Scientist: Which surface of the target, a nucleotide kinase from Bdelloidea, does this 69-residue minibinder cover?

The target is MVDIIFIGGSPGSGKTSVCNLINQDKSWVLIDFGWLREFHLNREWSNTSDEEEHMSFENLIFILKNYHRYGYKNVLVNDLSDERLSQLSNYLSSDEFKYLIITLTVGNDDILKQRVLEPTRDSGFRNFERAIEVNRNIRQRELVRNEVQLDNTRMTVKETAEKVLEILEEFQKKL

The starting binder is MTARERIEEYVRKALKSMREQFGEEAEEQLREAIRAVIERSIEAGLSDEQIEAKVIFFVRKTFREYKEF

Structure prediction before any mutation:
């Protein structure tokens, strides 16, 4: 059993859809970092700041530690930036927390572009050139501690969710 | 003020801010994306208040992604 599972990836990589599908089947805690910020943004689109994001991240860490104290396992976390995922080892001691990062990547720029442009996304972000750049940076960088990258270029959301669960099972066998 | 009037005012301010922060292309893309969200919500039978909530969430997530990337 792991304590926490983080799902990462660029815009259009499928993070939210995969997390929602897993949550339909599993009775795990699902935390979307963006939702934690909703409580204090009070309907304002432009009142976010580096200080607000930092406070929200501290709140997330506190919440994760509290779930751990109460014995929760497989806590699923979505919507953290790639930079925040790279920083997790500074906040979650490996002696105390066992966590896995699964970062979704797309190996074909045209497929990623099509996904970013889908009108049913829960975001209006349509800058596929930036999404392509972010996805390439993730694919080219060194792996973050406890990270597995999952290329879902030719996979449905369902297939991706199934593979996430397989990766988790394999990681748990190595604990 | 009605939910429709609040939505219109919110969208006007959001689009102005998107243009100022991220440029004319980002503004136009957000304008079209908001229209699509509202159209789908009306077709799905959502109330004006439900549409307001959905537009606010959609816009805030959009700004967070533009700021992050």
């Amino acid at each position: 059993m792991v304590d926490i599972i983080f799902i990462g990836g660029s815009p259009g990589s499928g993070k939210t859809s995969v997390c929602n599908l897993i949550n339909q089947d599993k009775s795990w805690v699902l935390i979307d970092f963006g939702w934690l910020r909703e409580f204090h943004l009070n309907r304002e689109w432009s009142n976010t700041s580096d200080e607000e994001e930092h406070m929200s991240f501290e709140n997330l860490i506190f919440i994760l530690k509290n779930y751990h104290r109460y014995g929760y396992k497989n806590v699923l976390v979505n919507d953290l930036s790639d930079e925040r995922l790279s920083q997790l080892s500074n906040y979650l001691s490996s002696d105390e927390f066992k966590y896995l990062i699964i970062t979704l990547t797309v190996g074909n720029d045209d497929i990623l572009k099509q996904r970013v442009l889908e009108p049913t996304r829960d975001s209006g972000f349509r800058n596929f050139e930036r999404a392509i750049e972010v996805n390439r940076n993730i694919r080219q960088r060194e792996l973050v501690r406890n990270e597995v990258q999952l290329d879902n270029t030719r996979m449905t959301v369902k297939e991706t969710a199934e593979k996430v669960l397989e990766i988790l099972e394999e990681f748990q066998k190595k604990l | 003020m009605t939910a429709r009037e609040r939505i219109e005012e919110y969208v006007r301010k959001a689009l102005k801010s998107m243009r100022e922060q991220f440029g004319e292309e980002a503004e136009e893309q957000l304008r079209e994306a908001i229209r699509a969200v509202i159209e789908r919500s009306i077709e799905a039978g959502l109330s004006d208040e439900q549409i307001e909530a959905k537009v606010i969430f959609f816009v805030r997530k959009t700004f967070r992604e533009y700021k992050e990337f």

Colleague: Mostly loops. Binder helix 1 meets the target's Trp45, while helix 3 reaches across target residues Glu38, Arg43 and Arg121 to Phe125. All structures and outcomes here are computed predictions, not experimental measurements.

Scientist: Which binds more tightly, that starting baseline or the mutant with Gln21Asp, Val59Thr, Arg64Leu and Phe69Trp?

Colleague: Neither; they are predicted to be about equal, so the baseline stays. At the binder's tail, Trp69 gains target Gly9, Ser10 and Ser81 but leaves Phe125. Leu64 removes a positive charge near target Arg37, Asp21 hydrogen-bonds to target Asn47, and Thr59 stays peripheral. Gains and losses may cancel.

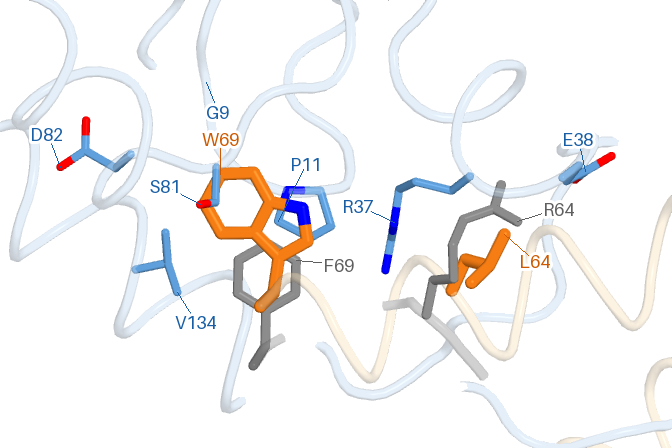
Phe69Trp and Arg64Leu near target Pro11, Arg37 and Val134, with old side chains gray, new ones orange and target residues blue. Throughout, dashed lines are the polar contacts of just the one model drawn; the text counts only contacts that most of the models share.

Scientist: What would you expect from Glu52Ser with Phe58Trp?

Colleague: Expect weaker binding. In helix 3, Ser52 gives up the salt bridge to target Arg43. Trp58 keeps the contacts with target Asp122 to Gly124 and adds a hydrogen bond to Arg121's backbone, apparently without compensating.

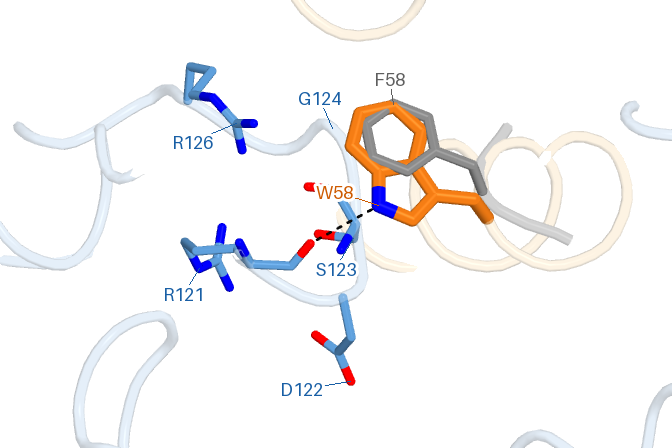
Phe58Trp beside target Arg121 to Gly124.

Scientist: Are Gln29Lys and Lys61Glu likely to make the binder stickier?

Colleague: No, predicted binding is about the same. Lys29 loses contact with target Arg126. Glu61 trades a salt bridge with target Asp122 for a hydrogen bond to Trp35, suggesting that bridge is replaceable.

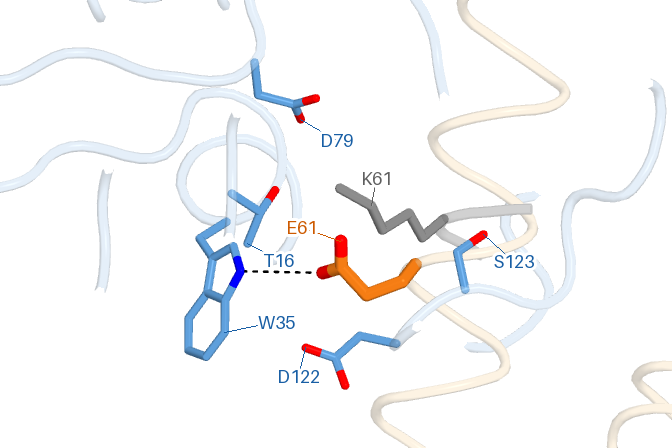
Lys61Glu with target Trp35, Asp122 and Ser123.

Scientist: Do Lys13Leu and Ala33Asn reduce the binder's hold?

Colleague: Yes, the predicted hold is reduced. Leu13 still lies against target Trp45, and Asn33 in helix 2 gains a hydrogen bond to target Gly124's backbone. Binder Ile56 leaves target Arg43, but the contacts offer no clear explanation.

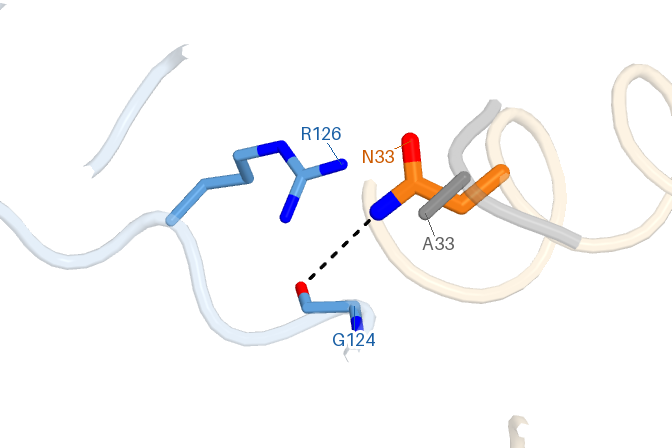
Ala33Asn near target Gly124 and Arg126.

Scientist: Compare the mutant carrying Glu65Ala and Tyr66Ser with the baseline: which binds more tightly?

Colleague: The baseline, in the predictions. Ala65 loses the salt bridge to target Arg121 and the hydrogen bond to Ser123, while Ser66 only grazes target Phe125. These short side chains probably leave that loop poorly gripped.

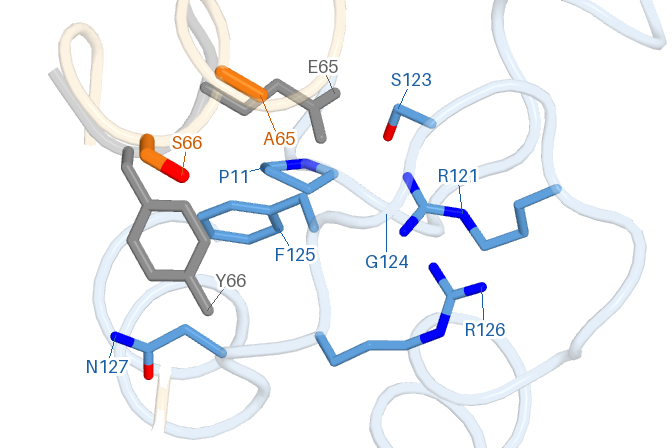
Glu65Ala and Tyr66Ser with target Arg121, Ser123 and Phe125.

Scientist: What should I expect from Ala14Met, Ile56Glu, Thr62Asn and Phe63Ile?

Colleague: Expect far weaker binding; the mutant cannot be placed reliably on the target. In the baseline, Ala14 and Phe63 touch target Trp45, Ile56 meets target Arg43, and Thr62 hydrogen-bonds to target Gly124's backbone. Disturbing any of these could contribute.

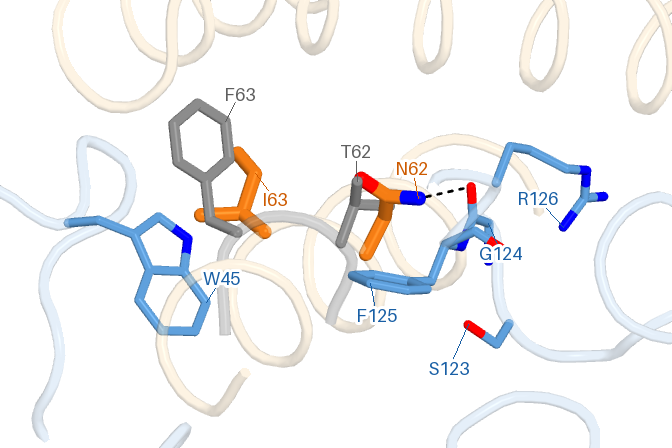
Thr62Asn and Phe63Ile with target Trp45 and Gly124.

Scientist: Is Phe58Trp with Lys61His likely to be stickier?

Colleague: No, it is predicted to be less sticky. Both new rings hydrogen-bond to target Asp122's backbone, but the salt bridge to its side chain goes. The Lys61Glu mutant tolerated that loss, so suspicion falls on the bulky tryptophan, though neither replacement is isolated.

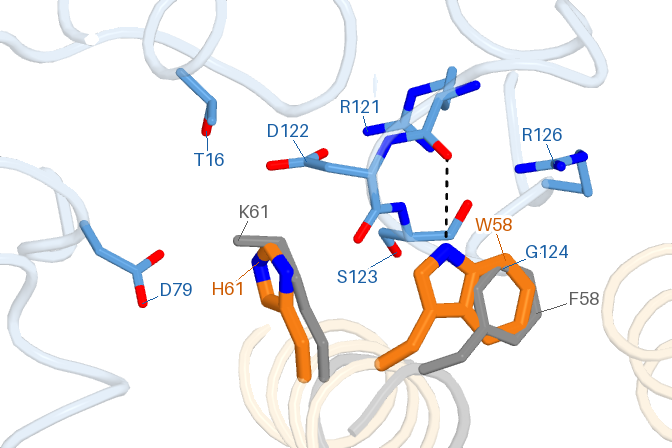
Phe58Trp and Lys61His beside target Arg121, Asp122 and Ser123.

Scientist: Do Glu25Arg and Phe69Tyr loosen the hold?

Colleague: No, the predicted hold becomes firmer, and this mutant becomes the baseline. Glu25 in helix 2 has no lasting partner, whereas Arg25 forms a salt bridge with target Glu129. Tyr69 keeps a ring against target Pro11 and Val134 and adds a hydrogen bond to Gly9's backbone, presumably through its hydroxyl. Either or both could be responsible.

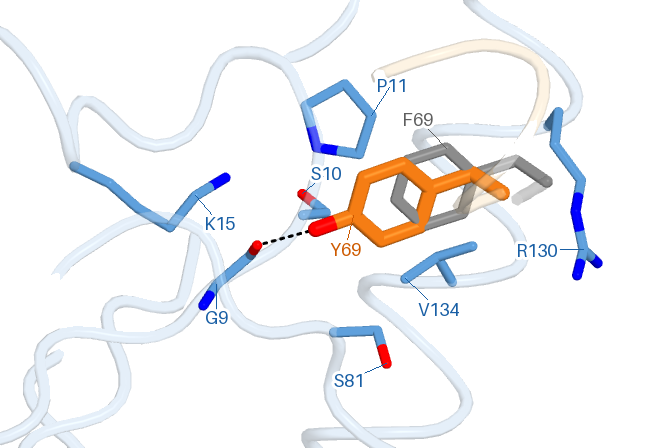
Phe69Tyr among target Gly9, Pro11 and Val134.

Scientist: Which binds more tightly, this baseline or its mutant with Arg25Gln, Glu52Arg, Arg64Val and Tyr66Asp?

Colleague: The baseline, by a wide predicted margin. Salt bridges vanish from binder position 25 to target Glu129, from 52 to Arg43, and from 64 to Glu38 and Asp79. Asp66 also lacks a ring to lay against target Phe125. The losses plausibly add up.

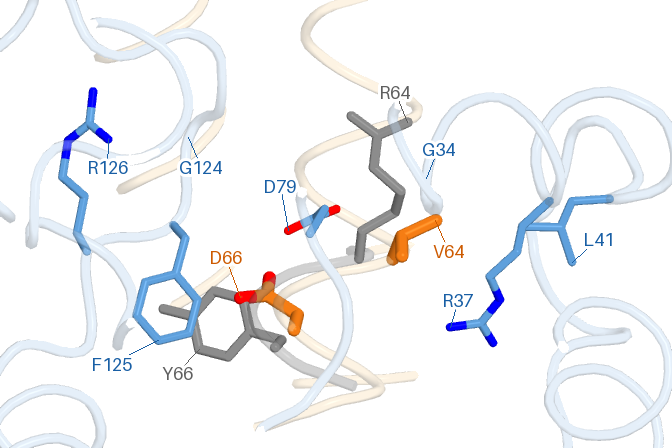
Arg64Val and Tyr66Asp with target Arg37, Asp79 and Phe125.

Scientist: What would you expect with Arg25Asn and Ala33Leu?

Colleague: Expect much weaker binding. Asn25 loses the bridge to target Glu129. Leu33 meets target Ser123 and Gly124 while binder Phe58 loses both, so the leucine may be crowding out the ring.

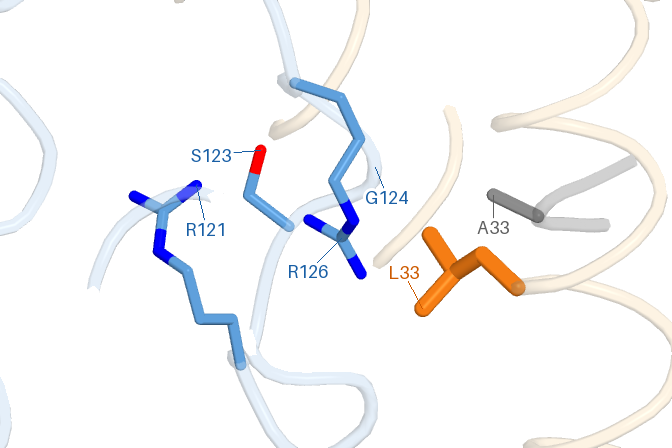
Ala33Leu beside target Ser123 and Gly124.

Scientist: Would Ala33Thr, Arg40Ile, Lys61Arg and Thr62Gln make it stickier?

Colleague: No, it is predicted to be far less sticky, with no trustworthy bound arrangement. Isoleucine cannot reproduce Arg40's hydrogen bond to target Pro119's backbone, and longer side chains at binder positions 61 and 62 may fit poorly against target Asp122 to Gly124.

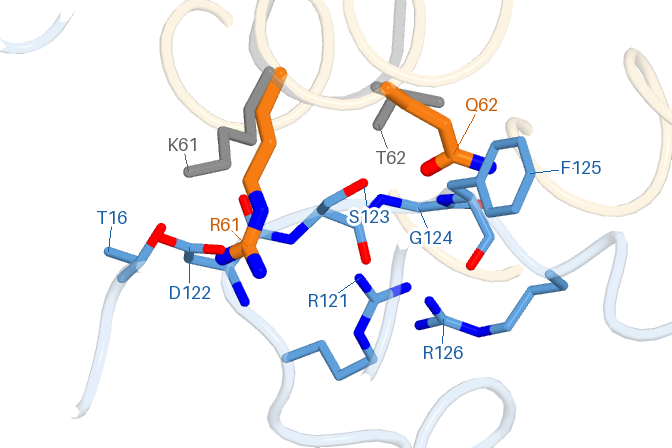
Lys61Arg and Thr62Gln, laid onto the earlier design's pose, near target Asp122 to Gly124.

Scientist: Does Phe58Met with Thr62Phe reduce the hold?

Colleague: Yes, the predicted hold falls sharply, and the binder's placement becomes uncertain. Both original residues touch target Gly124. Phenylalanine lacks threonine's hydroxyl for bonding to that backbone and may be too large, while methionine removes the flat ring nearby.

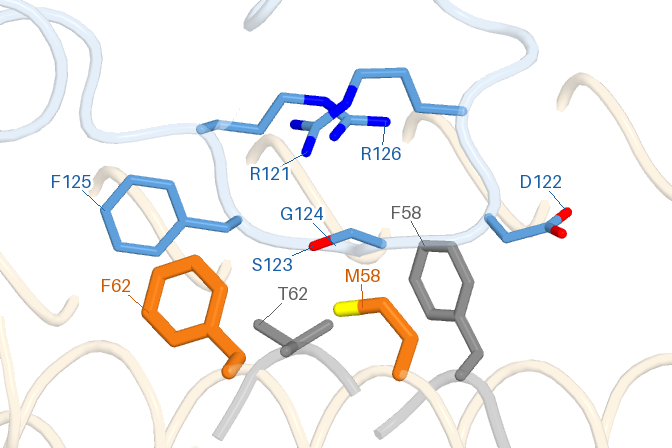
Phe58Met and Thr62Phe with target Asp122 to Phe125.

Scientist: Compare the baseline with the mutant carrying Arg12Ala, Lys13Arg, Val55Leu and Lys67Arg: which binds more tightly?

Colleague: The mutant is predicted to, and all four replacements carry forward. Arg13 in helix 1 exchanges contact with target Trp45 for a salt bridge to Glu44, despite the nearby positive Arg43. Arg67 trades a hydrogen bond to target Asn47's backbone for one to Thr48 and rests against Trp45. Ala12 and Leu55 make no steady target contact. The arginines look the likelier contributors, but neither is tried alone.

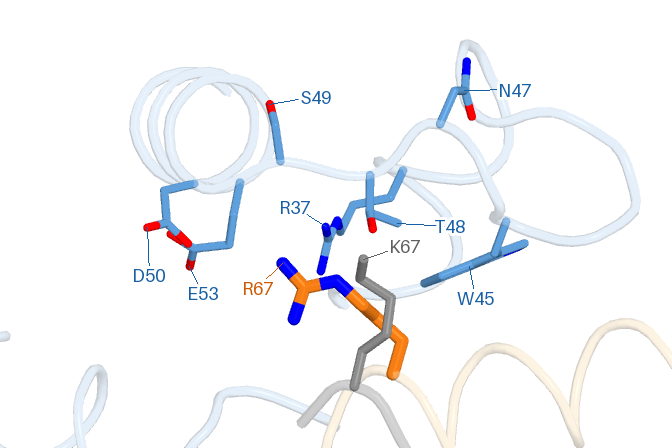
Lys67Arg near target Trp45, Asn47 and Thr48.

Scientist: What do you expect from Gln21Ala, Phe58Leu, Phe63Tyr and Arg67Tyr?

Colleague: Expect far weaker binding. Ala21 loses the hydrogen bond to target Glu44's backbone, Leu58 retains only target Ser123, Tyr63 keeps target Trp45 but not Glu44, and Tyr67 merely brushes target Thr48. Contact thins on both loops, which probably explains the drop.

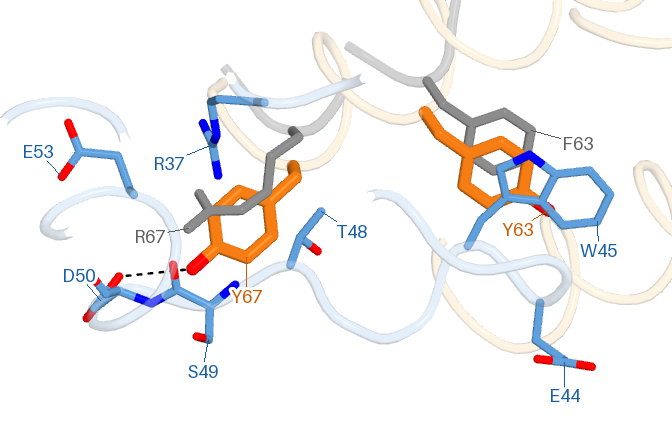
Arg67Tyr and Phe63Tyr with target Glu44, Trp45 and Thr48.

Scientist: Are Ser17Ala, Gln21His, Arg40His and Arg60Thr likely to make it stickier?

Colleague: No, much less sticky, by prediction. Thr60 still touches target Glu38 but has no charge to pair with it. His21 and His40 lose hydrogen bonds to the target backbone at Glu44 and Pro119, respectively. Ala17 shifts from target Glu44 to Trp45, apparently too little to compensate.

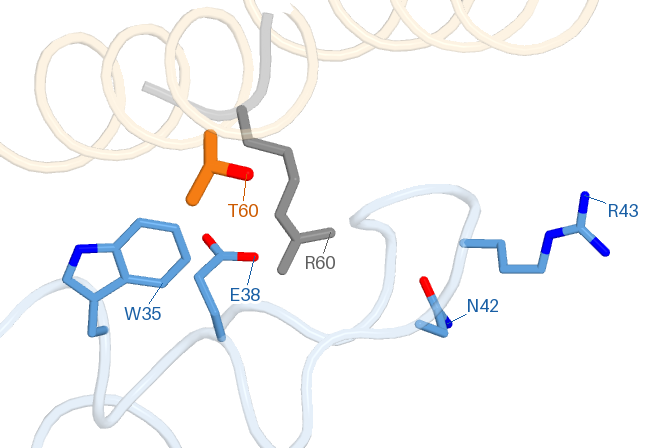
Arg60Thr near target Trp35, Glu38 and Arg43.

Scientist: Do Arg13Ile, Arg60Leu, Phe63Val and Arg64Glu weaken the hold?

Colleague: Yes, the modelled hold weakens. Ile13 and Leu60 keep touching the target but forfeit salt bridges to its Glu44 and Glu38, and Val63 retains only target Trp45. Glu64 gains a hydrogen bond to target Trp35's backbone but sits near Asp32 and Asp79, which probably repel it.

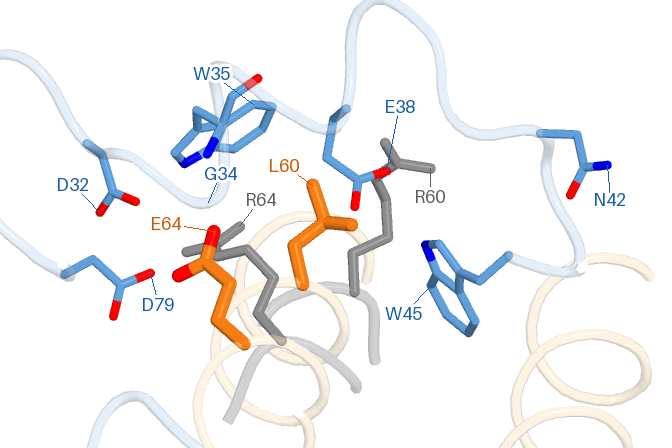
Arg64Glu and Arg60Leu with target Asp32, Glu38 and Asp79.

Scientist: Which design comes out best overall?

Colleague: The one combining Arg12Ala, Lys13Arg, Glu25Arg, Val55Leu, Lys67Arg and Phe69Tyr. It is predicted to bind far better than the start, with a confidently modelled interface.

Its sequence is MTARERIEEYVARALKSMREQFGERAEEQLREAIRAVIERSIEAGLSDEQIEAKLIFFVRKTFREYREY

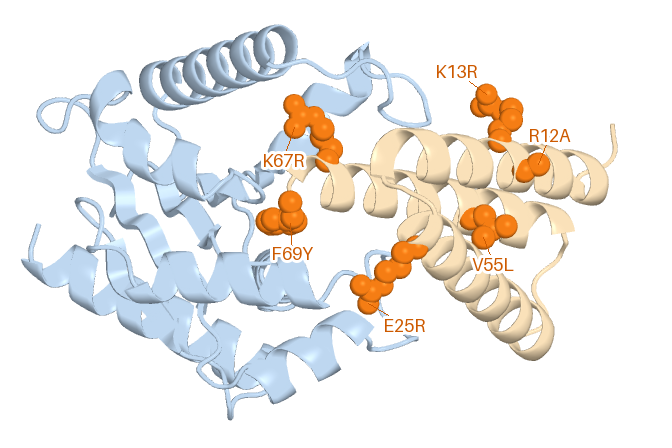
The final complex, with the target pale blue, the binder pale orange and side chains that differ from the start as orange spheres.

Scientist: So what does this target want from a binder?

Colleague: The predictions favor a close fit between helix 3 and the target's Arg121 to Phe125 loop: phenylalanine at binder position 58, a small hydrogen-bonding threonine at 62, an acid at 65 and an aromatic ring at 66. They favor arginines at 13, 25 and 60, facing target Glu44, Glu129 and Glu38. Binder Phe63 and Arg67 cover target Trp45, Gln21 and Arg40 hydrogen-bond to the target's backbone, and Tyr69 offers a ring and a hydroxyl near target Pro11 and Lys15.

Because the replacements come in groups, each preference is an inference. With that caution, the predictions argue against enlarging binder positions 33, 58 or 62, removing the rings at 58 or 66, placing an acid at 64, and stripping the positive charges that face the target's glutamates.